The target is a Trm112 family protein from the TACK group.

Target sequence: MKYRLLNILACPICKHFPLELYVIERKRYERDVKVEIPACDLYCGFKGKYVKELKEHECIECLKYEVVTGVLYCPNCGRWYPIIDEIPRMLPDNYRSRSEDLNFLKKYRDELPEKIVQEGRPYNLRSE

Starting minibinder sequence: NKEKEVIRFFRDTAKEAVKKGKSLKDAKKEFLERGKKKFPDLDLEAIYGAIFEESYLDEKLNQ

In silico complex, binder last:
Amino acid sequence: MKYRLLNILACPICKHFPLELYVIERKRYERDVKVEIPACDLYCGFKGKYVKELKEHECIECLKYEVVTGVLYCPNCGRWYPIIDEIPRMLPDNYRSRSEDLNFLKKYRDELPEKIVQEGRPYNLRSE
Amino acid sequence: NKEKEVIRFFRDTAKEAVKKGKSLKDAKKEFLERGKKKFPDLDLEAIYGAIFEESYLDEKLNQ
């Protein structure tokens, strides 16, 4: 997943924008990046701020990264969505596996805020 | 598991389209059409439309 997806991603359930991004693992690729700056028109996922709030842009550096492992979090409804193998798994609750979600949270709990680990939806470690 | 089926479908569709030399537009159209039949209770366009485009471009770069 590239950081620029935060410019267009809303919560698939409550439609809140922007989502919060928590990066656990990322890969950086040395490549020539040619992009119109700013690459995003609304929200900068790399800086975690709206584009209009930025004085400087790091879009060339931003586009060298792939987020491998992380979490997308909706601050409106408290749902979290894992990023696994570079793919955000933004699925409704009935497609989620409780055991796999809990295993993910157990594995990465030290890299995630307690609002996700202990209170996140659909599954969290406090309700275990 | 339904989640793994969706993710496998997503990855396989992107790889297959690049391997067959399909354009991004045709690959995305086919992904959404097949996905609607396979997962009729998902709004794949709203969730994965733009994400599929990135995966296709990344797959093409890795060839």

All structures, and the outcomes judged from their interfaces, are computational predictions rather than measurements.

The first candidate changes the binder's isoleucine 7 to arginine, leucine 42 to lysine and tyrosine 48 to arginine. Ile7 rests on target Ile87 and Arg89, and Leu42 on target Pro92 and Tyr95. Tyr48 touches target Leu91 and hydrogen-bonds to the backbone of Pro88 and Met90. The candidate ranks far lower than the start, with no reliable placement on the target. Positive charges probably suit this largely nonpolar surface poorly.

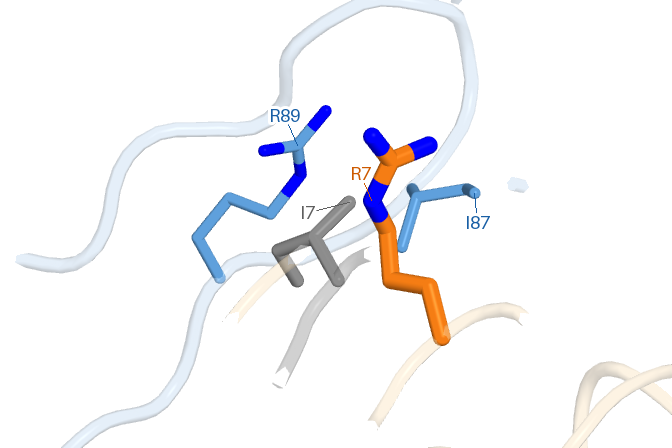
Isoleucine 7 to arginine beside target Ile87 and Arg89, with the old side chain gray, the new one orange and target residues blue. The close-ups each come from a single predicted structure, whose polar contacts are dashed; a bond that most other predictions lack is treated as absent in the text.

Leucine 42 to phenylalanine, alone, alters the binder loop where it meets target Pro92 and Tyr95. This design comes out behind the start. Its position is uncertain, so it is only an inference that the rigid ring fits less well than leucine.

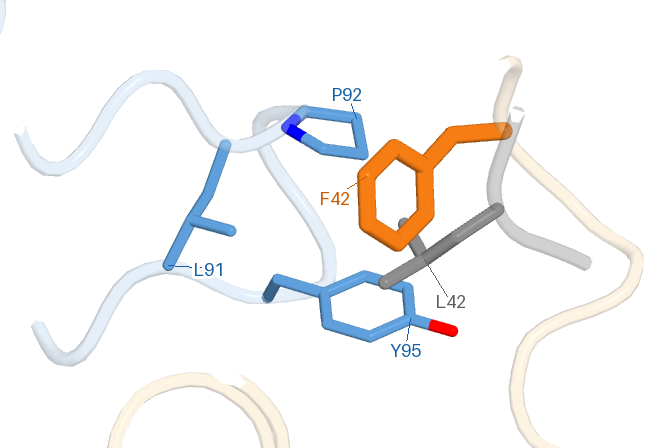
Leucine 42 to phenylalanine, with target Leu91, Pro92 and Tyr95.

The next candidate combines arginine 11 to lysine, leucine 42 to phenylalanine and isoleucine 51 to phenylalanine. Arg11 forms a salt bridge with target Asp85 and touches Ile87, while Ile51 sits against target Leu5, Leu9 and Pro88. The combination ranks far lower, and no dependable complex emerges. Two added rings may crowd the interface.

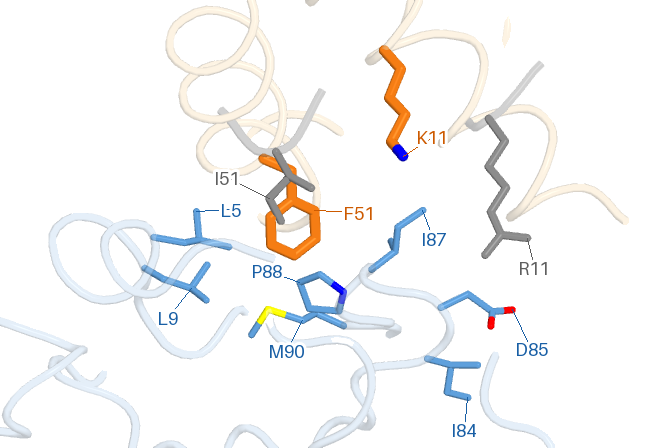
Isoleucine 51 to phenylalanine and arginine 11 to lysine, near target Leu5, Leu9, Asp85, Ile87 and Pro88.

Aspartate 41 to isoleucine is paired with tyrosine 48 to leucine. Asp41 hydrogen-bonds to target Tyr95, as Tyr48 does to the target backbone. The pair falls far behind in the prediction, which cannot place the binder with confidence. Neither new side chain can form a hydrogen bond, a plausible cause.

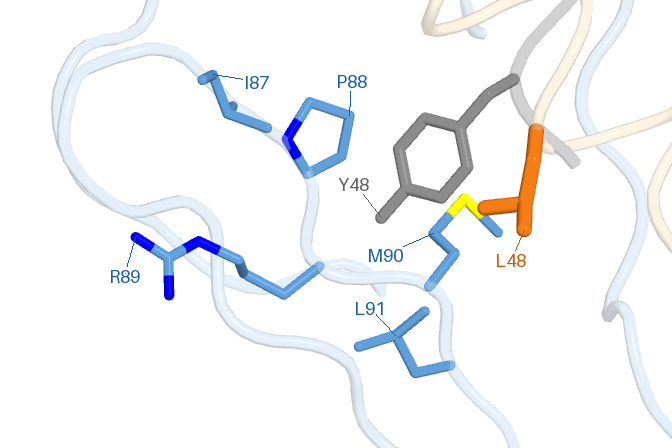
Tyrosine 48 to leucine, along target Ile87 through Leu91.

Phenylalanine 10 to alanine and isoleucine 47 to valine shorten side chains that touch target Ile87 and target Pro12 and Met90, respectively. The candidate ranks lower than the start. Its docking is unresolved, but the smaller residues probably cover less of the target's nonpolar surface.

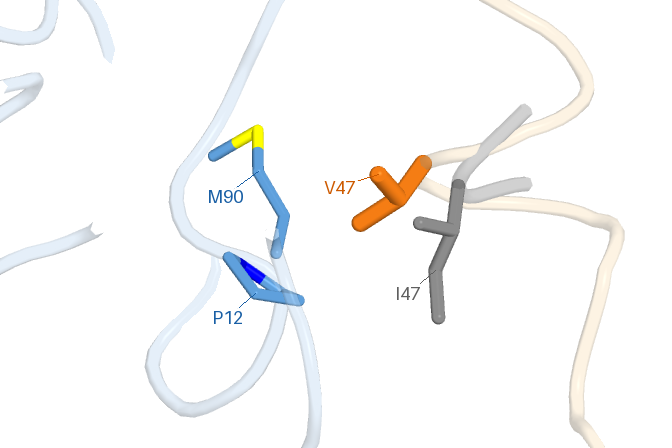
Isoleucine 47 to valine, with target Pro12 and Met90.

Aspartate 12 to glutamate and leucine 44 to isoleucine affect helical positions with no consistent target contact. The ranking hardly moves, and the start remains the running best. Both new residues also stay clear of the target, which may explain why these conservative substitutions are tolerated.

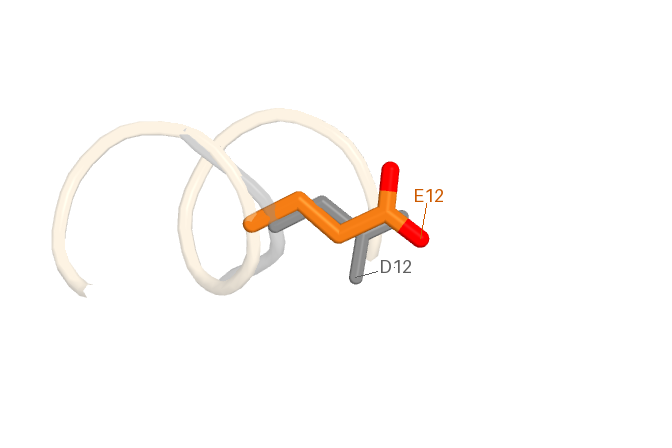
Aspartate 12 to glutamate, with no target residue near enough to draw.

Leucine 42 to phenylalanine is next combined with alanine 50 to serine, at a third-helix position that touches target Ile8. This candidate comes out far behind, without a trustworthy binding geometry. The drop exceeds that for Phe42 alone, suggesting that a polar hydroxyl is unwelcome beside the target's isoleucine.

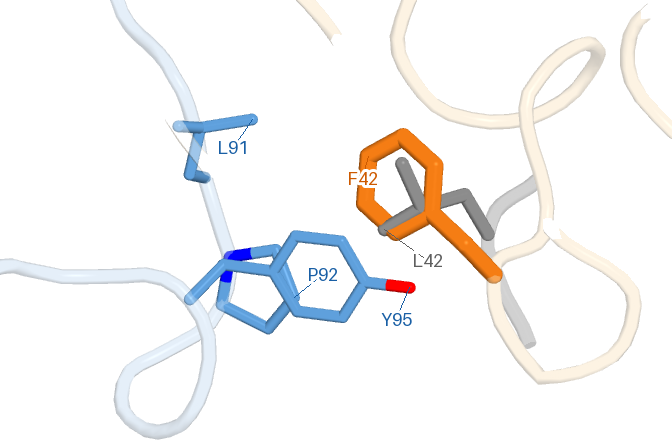
Leucine 42 to phenylalanine, beside target Leu91, Pro92 and Tyr95.

Isoleucine 47 to tyrosine changes the third-helix residue lying against target Pro12 and Met90. The candidate ranks higher and becomes the running best. Tyr47 keeps those partners and extends to target Leu91 and Pro92. This wider coverage may account for the gain, although binder Asn1 and Lys4 lose their links to target Glu100.

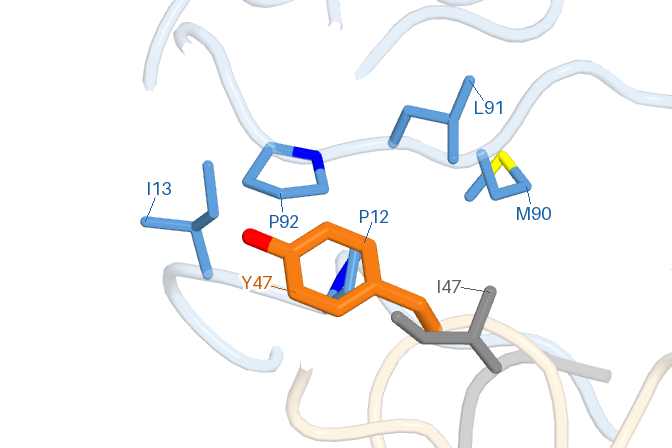
Isoleucine 47 to tyrosine, among target Pro12, Met90, Leu91 and Pro92.

On the Tyr47 design, aspartate 41 to serine accompanies aspartate 58 to glutamine. Asp41 bonds to target Tyr95, and Asp58 forms salt bridges with target Lys2 and Arg4 while lying near Glu66. The result ranks lower. Ser41 only grazes target Tyr95, and Gln58 scarcely reaches target Lys2 and Glu66. The lost polar interactions probably outweigh any relief of charge repulsion.

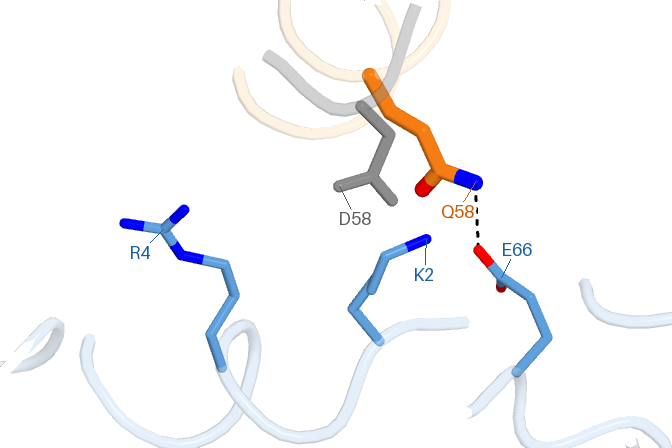
Aspartate 58 to glutamine, with target Lys2, Arg4 and Glu66.

Tyrosine 47 to methionine replaces the ring that spans target Pro12, Met90, Leu91 and Pro92. It comes out behind the running best. Met47 reaches only the prolines, so losing target Met90, which both isoleucine and tyrosine touch, is a possible reason.

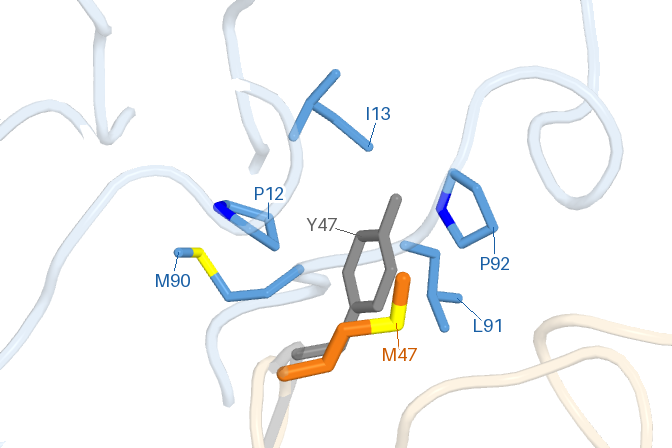
Tyrosine 47 to methionine, among target Pro12, Met90, Leu91 and Pro92.

Serine 55 to lysine alters a third-helix position that has no regular partner on the target. The candidate ranks about level with the running best and is not carried forward. Lys55 likewise finds no lasting contact, consistent with the unchanged standing.

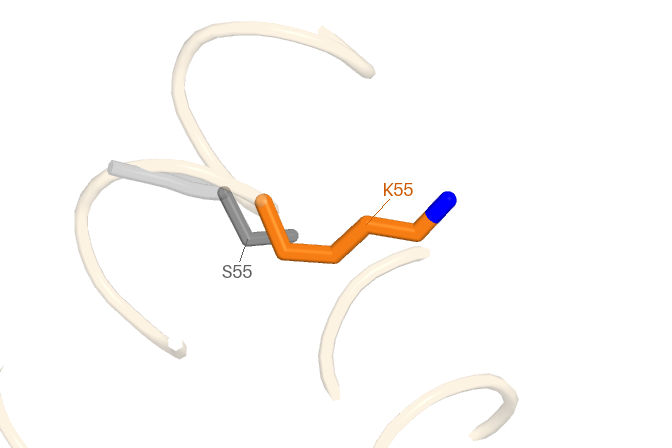
Serine 55 to lysine, with no target residue close enough to show.

Aspartate 41 to glutamate lengthens the loop residue that hydrogen-bonds to target Tyr95. The prediction puts it behind. Glu41 keeps that bond, but binder Tyr47 leaves target Leu91 and Pro92, and binder Tyr48 loses its bond to the backbone of target Pro88. The extra methylene may nudge neighboring contacts out of place.

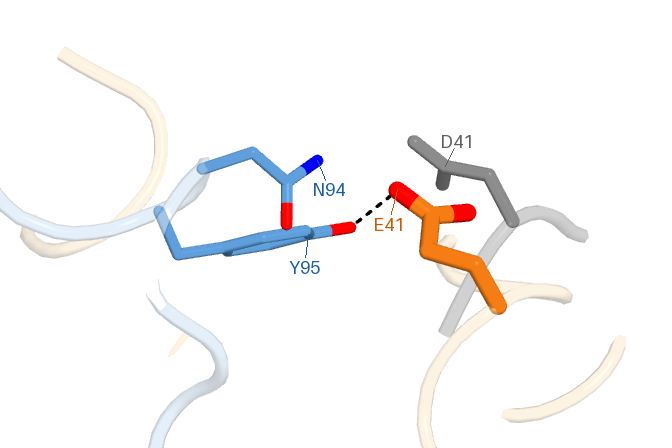
Aspartate 41 to glutamate, with target Asn94 and Tyr95.

Tyrosine 47 to isoleucine is combined with serine 55 to lysine. Tyr47 covers target Pro12 and Met90 through Pro92, whereas Ser55 has no steady partner. The candidate comes out ahead and becomes the running best, differing from the start only by Lys55. Ile47 touches target Pro12 and Met90, binder Lys4 regains its salt bridge to target Glu100, and Lys55 remains unengaged. These contacts do not readily explain the gain, since tyrosine outranks isoleucine when position 55 is serine, and lysine makes little difference alongside Tyr47. The two positions may depend on each other.

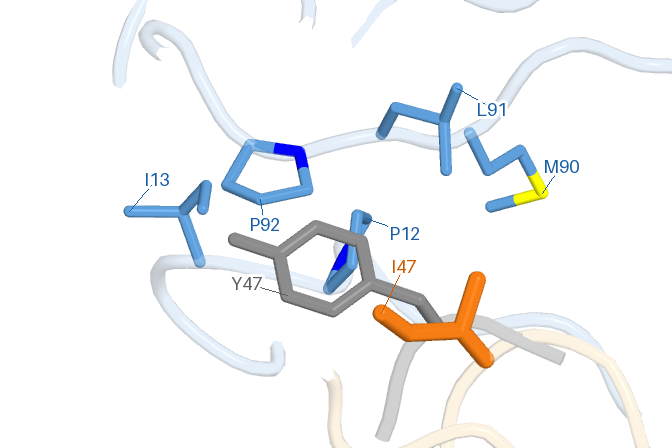
Tyrosine 47 to isoleucine, among target Pro12, Met90, Leu91 and Pro92.

In this background, leucine 42 to phenylalanine joins glutamate 59 to tryptophan. Leu42 lies on target Pro92 and Tyr95, and Glu59 has no stable contact. The design ranks lower. Phe42 trades target Tyr95 for Leu91 while Trp59 stays unengaged, which makes the loop substitution the likelier cause.

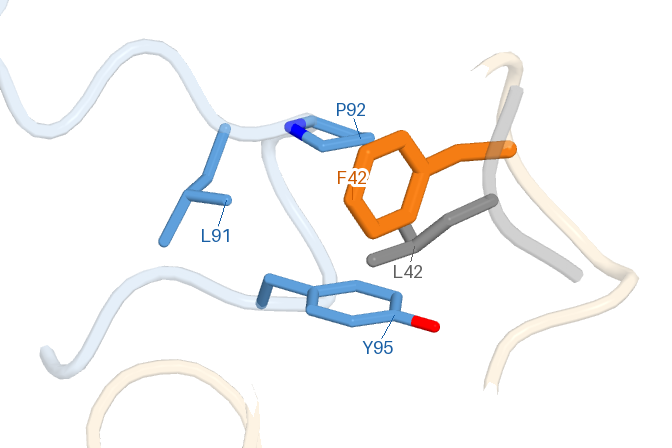
Leucine 42 to phenylalanine, near target Leu91, Pro92 and Tyr95.

Another candidate changes isoleucine 51 to leucine, glutamate 53 to arginine and lysine 60 to glutamate. Of the original residues, only Ile51 consistently meets the target, at Leu9 and Pro88. The candidate ranks far lower. The binder shifts, Leu51 merely brushes target Ile87, Pro88 and Leu91, and Arg53 settles on target Ile8. Binder Tyr48 also loses its bond to target Pro88. Isoleucine's branching may help seat the helix, though the charge reversals could also contribute.

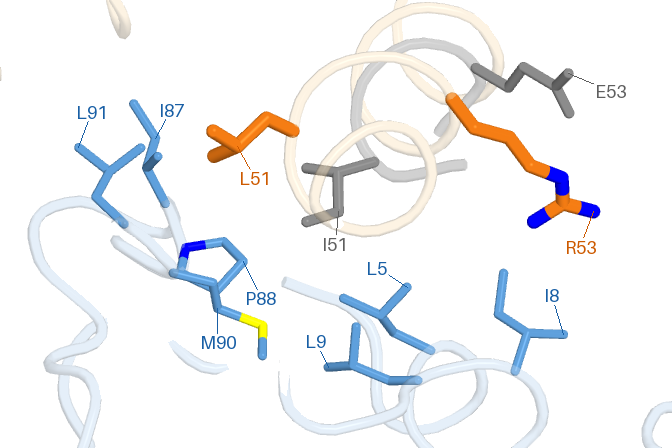
Isoleucine 51 to leucine and glutamate 53 to arginine, near target Ile8, Leu9, Ile87, Pro88 and Leu91.

Arginine 11 to glutamate, aspartate 12 to glutamate and alanine 14 to valine all fall in the first helix. Here Arg11 touches target Ile87, and the others make no regular contact. The candidate ranks higher, and all three substitutions enter the running best. Glu11 still meets target Ile87, while Glu12 and Val14 stay off the interface. Binder Lys55 now forms a salt bridge with target Glu66 and a hydrogen bond to the backbone of target Glu86. The benefit may therefore be indirect, and no single substitution can be credited.

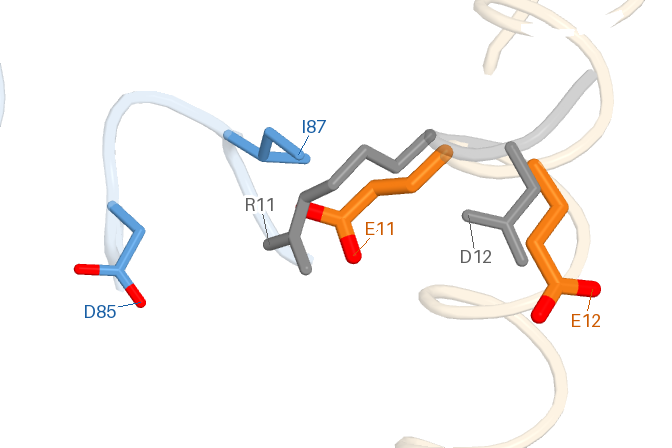
Arginine 11 to glutamate and aspartate 12 to glutamate, with target Asp85 and Ile87.

Lysine 4 to histidine changes the salt-bridge partner of target Glu100. The prediction is essentially a tie, so Lys4 stays. His4 hydrogen-bonds to the same glutamate, which apparently serves about as well.

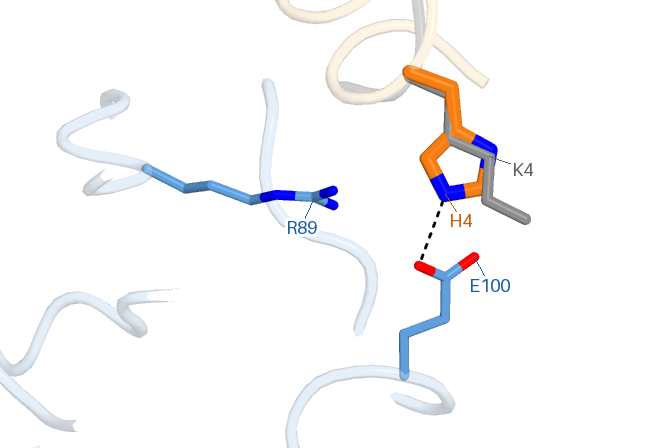
Lysine 4 to histidine, with target Arg89 and Glu100.

Lysine 2 to arginine comes with glutamate 54 to asparagine. The binder's Lys2 leans on target Tyr95. Glu54 lies against target Met1, Lys2 and Leu5 and hydrogen-bonds to that lysine's backbone. The pair comes out far behind. Arg2 adds a hydrogen bond to target Tyr95, but Asn54 retains only target Leu5, and binder Lys55 loses its bonds to target Glu66 and Glu86. The shorter, neutral asparagine probably cannot hold the target's N-terminus, although its effect is not isolated.

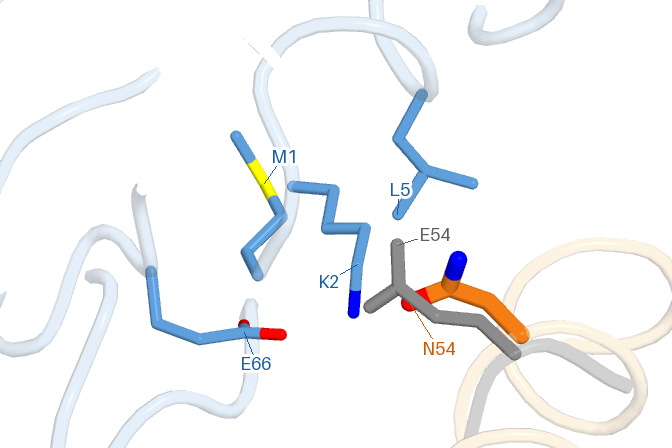
Glutamate 54 to asparagine, with target Met1, Lys2, Leu5 and Glu66.

Leucine 42 to phenylalanine is applied alone to the running best, where Leu42 still touches target Pro92 and Tyr95. It ranks lower. Phe42 keeps both and adds target Leu91, but binder Glu3 no longer nestles against target Arg89, nor binder Ile51 against target Leu9. The bulkier ring seems to be accommodated at a cost elsewhere.

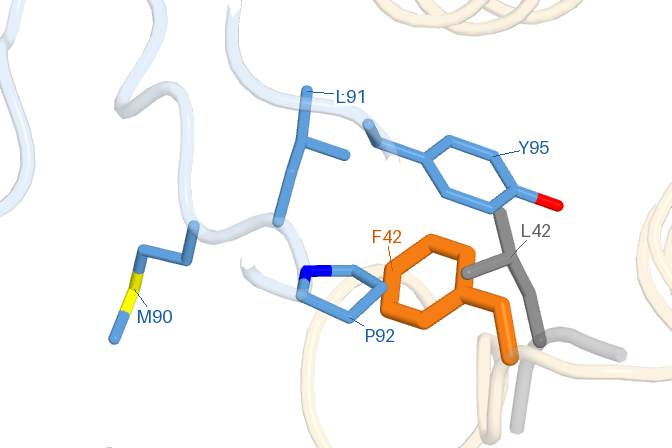
Leucine 42 to phenylalanine, with target Met90, Leu91, Pro92 and Tyr95.

The best design overall carries arginine 11 to glutamate, aspartate 12 to glutamate, alanine 14 to valine and serine 55 to lysine. It ranks far higher than the start, and its interface is predicted with confidence.

Final sequence: NKEKEVIRFFEETVKEAVKKGKSLKDAKKEFLERGKKKFPDLDLEAIYGAIFEEKYLDEKLNQ

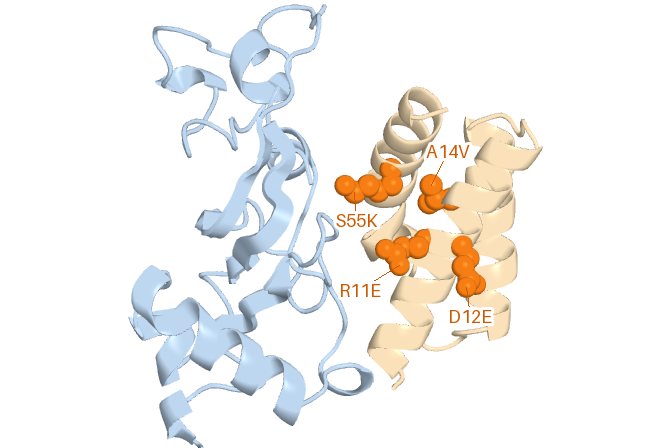
The final complex, with the target pale blue, the binder pale orange and side chains that differ from the start as orange spheres.

The predictions favor a binder that covers the target's nonpolar residues around Ile8, Leu9, Pro12 and Ile87 through Tyr95 with closely fitted side chains: Phe10, Leu42, Ile47, Ala50 and Ile51. Position 47 also accepts tyrosine, depending on the background. Polar anchors complete the modelled interface: Tyr48 bonds to the target backbone, Asp41 to target Tyr95, and acidic Glu54 and Asp58 to the target's N-terminal end. Lys55 reaches target Glu66 and Glu86 in the design carrying Glu11, Glu12 and Val14, and either lysine or histidine at position 4 can partner target Glu100.

The predictions disfavor phenylalanine at binder position 42 in every background tried, as well as methionine at 47 and glutamate at 41. Evidence from combined substitutions, which is less specific, also argues against putting positive charges on the nonpolar patch, shrinking residues 10 and 47, making position 50 polar, replacing Tyr48 or Ile51, and neutralizing Glu54 or Asp58.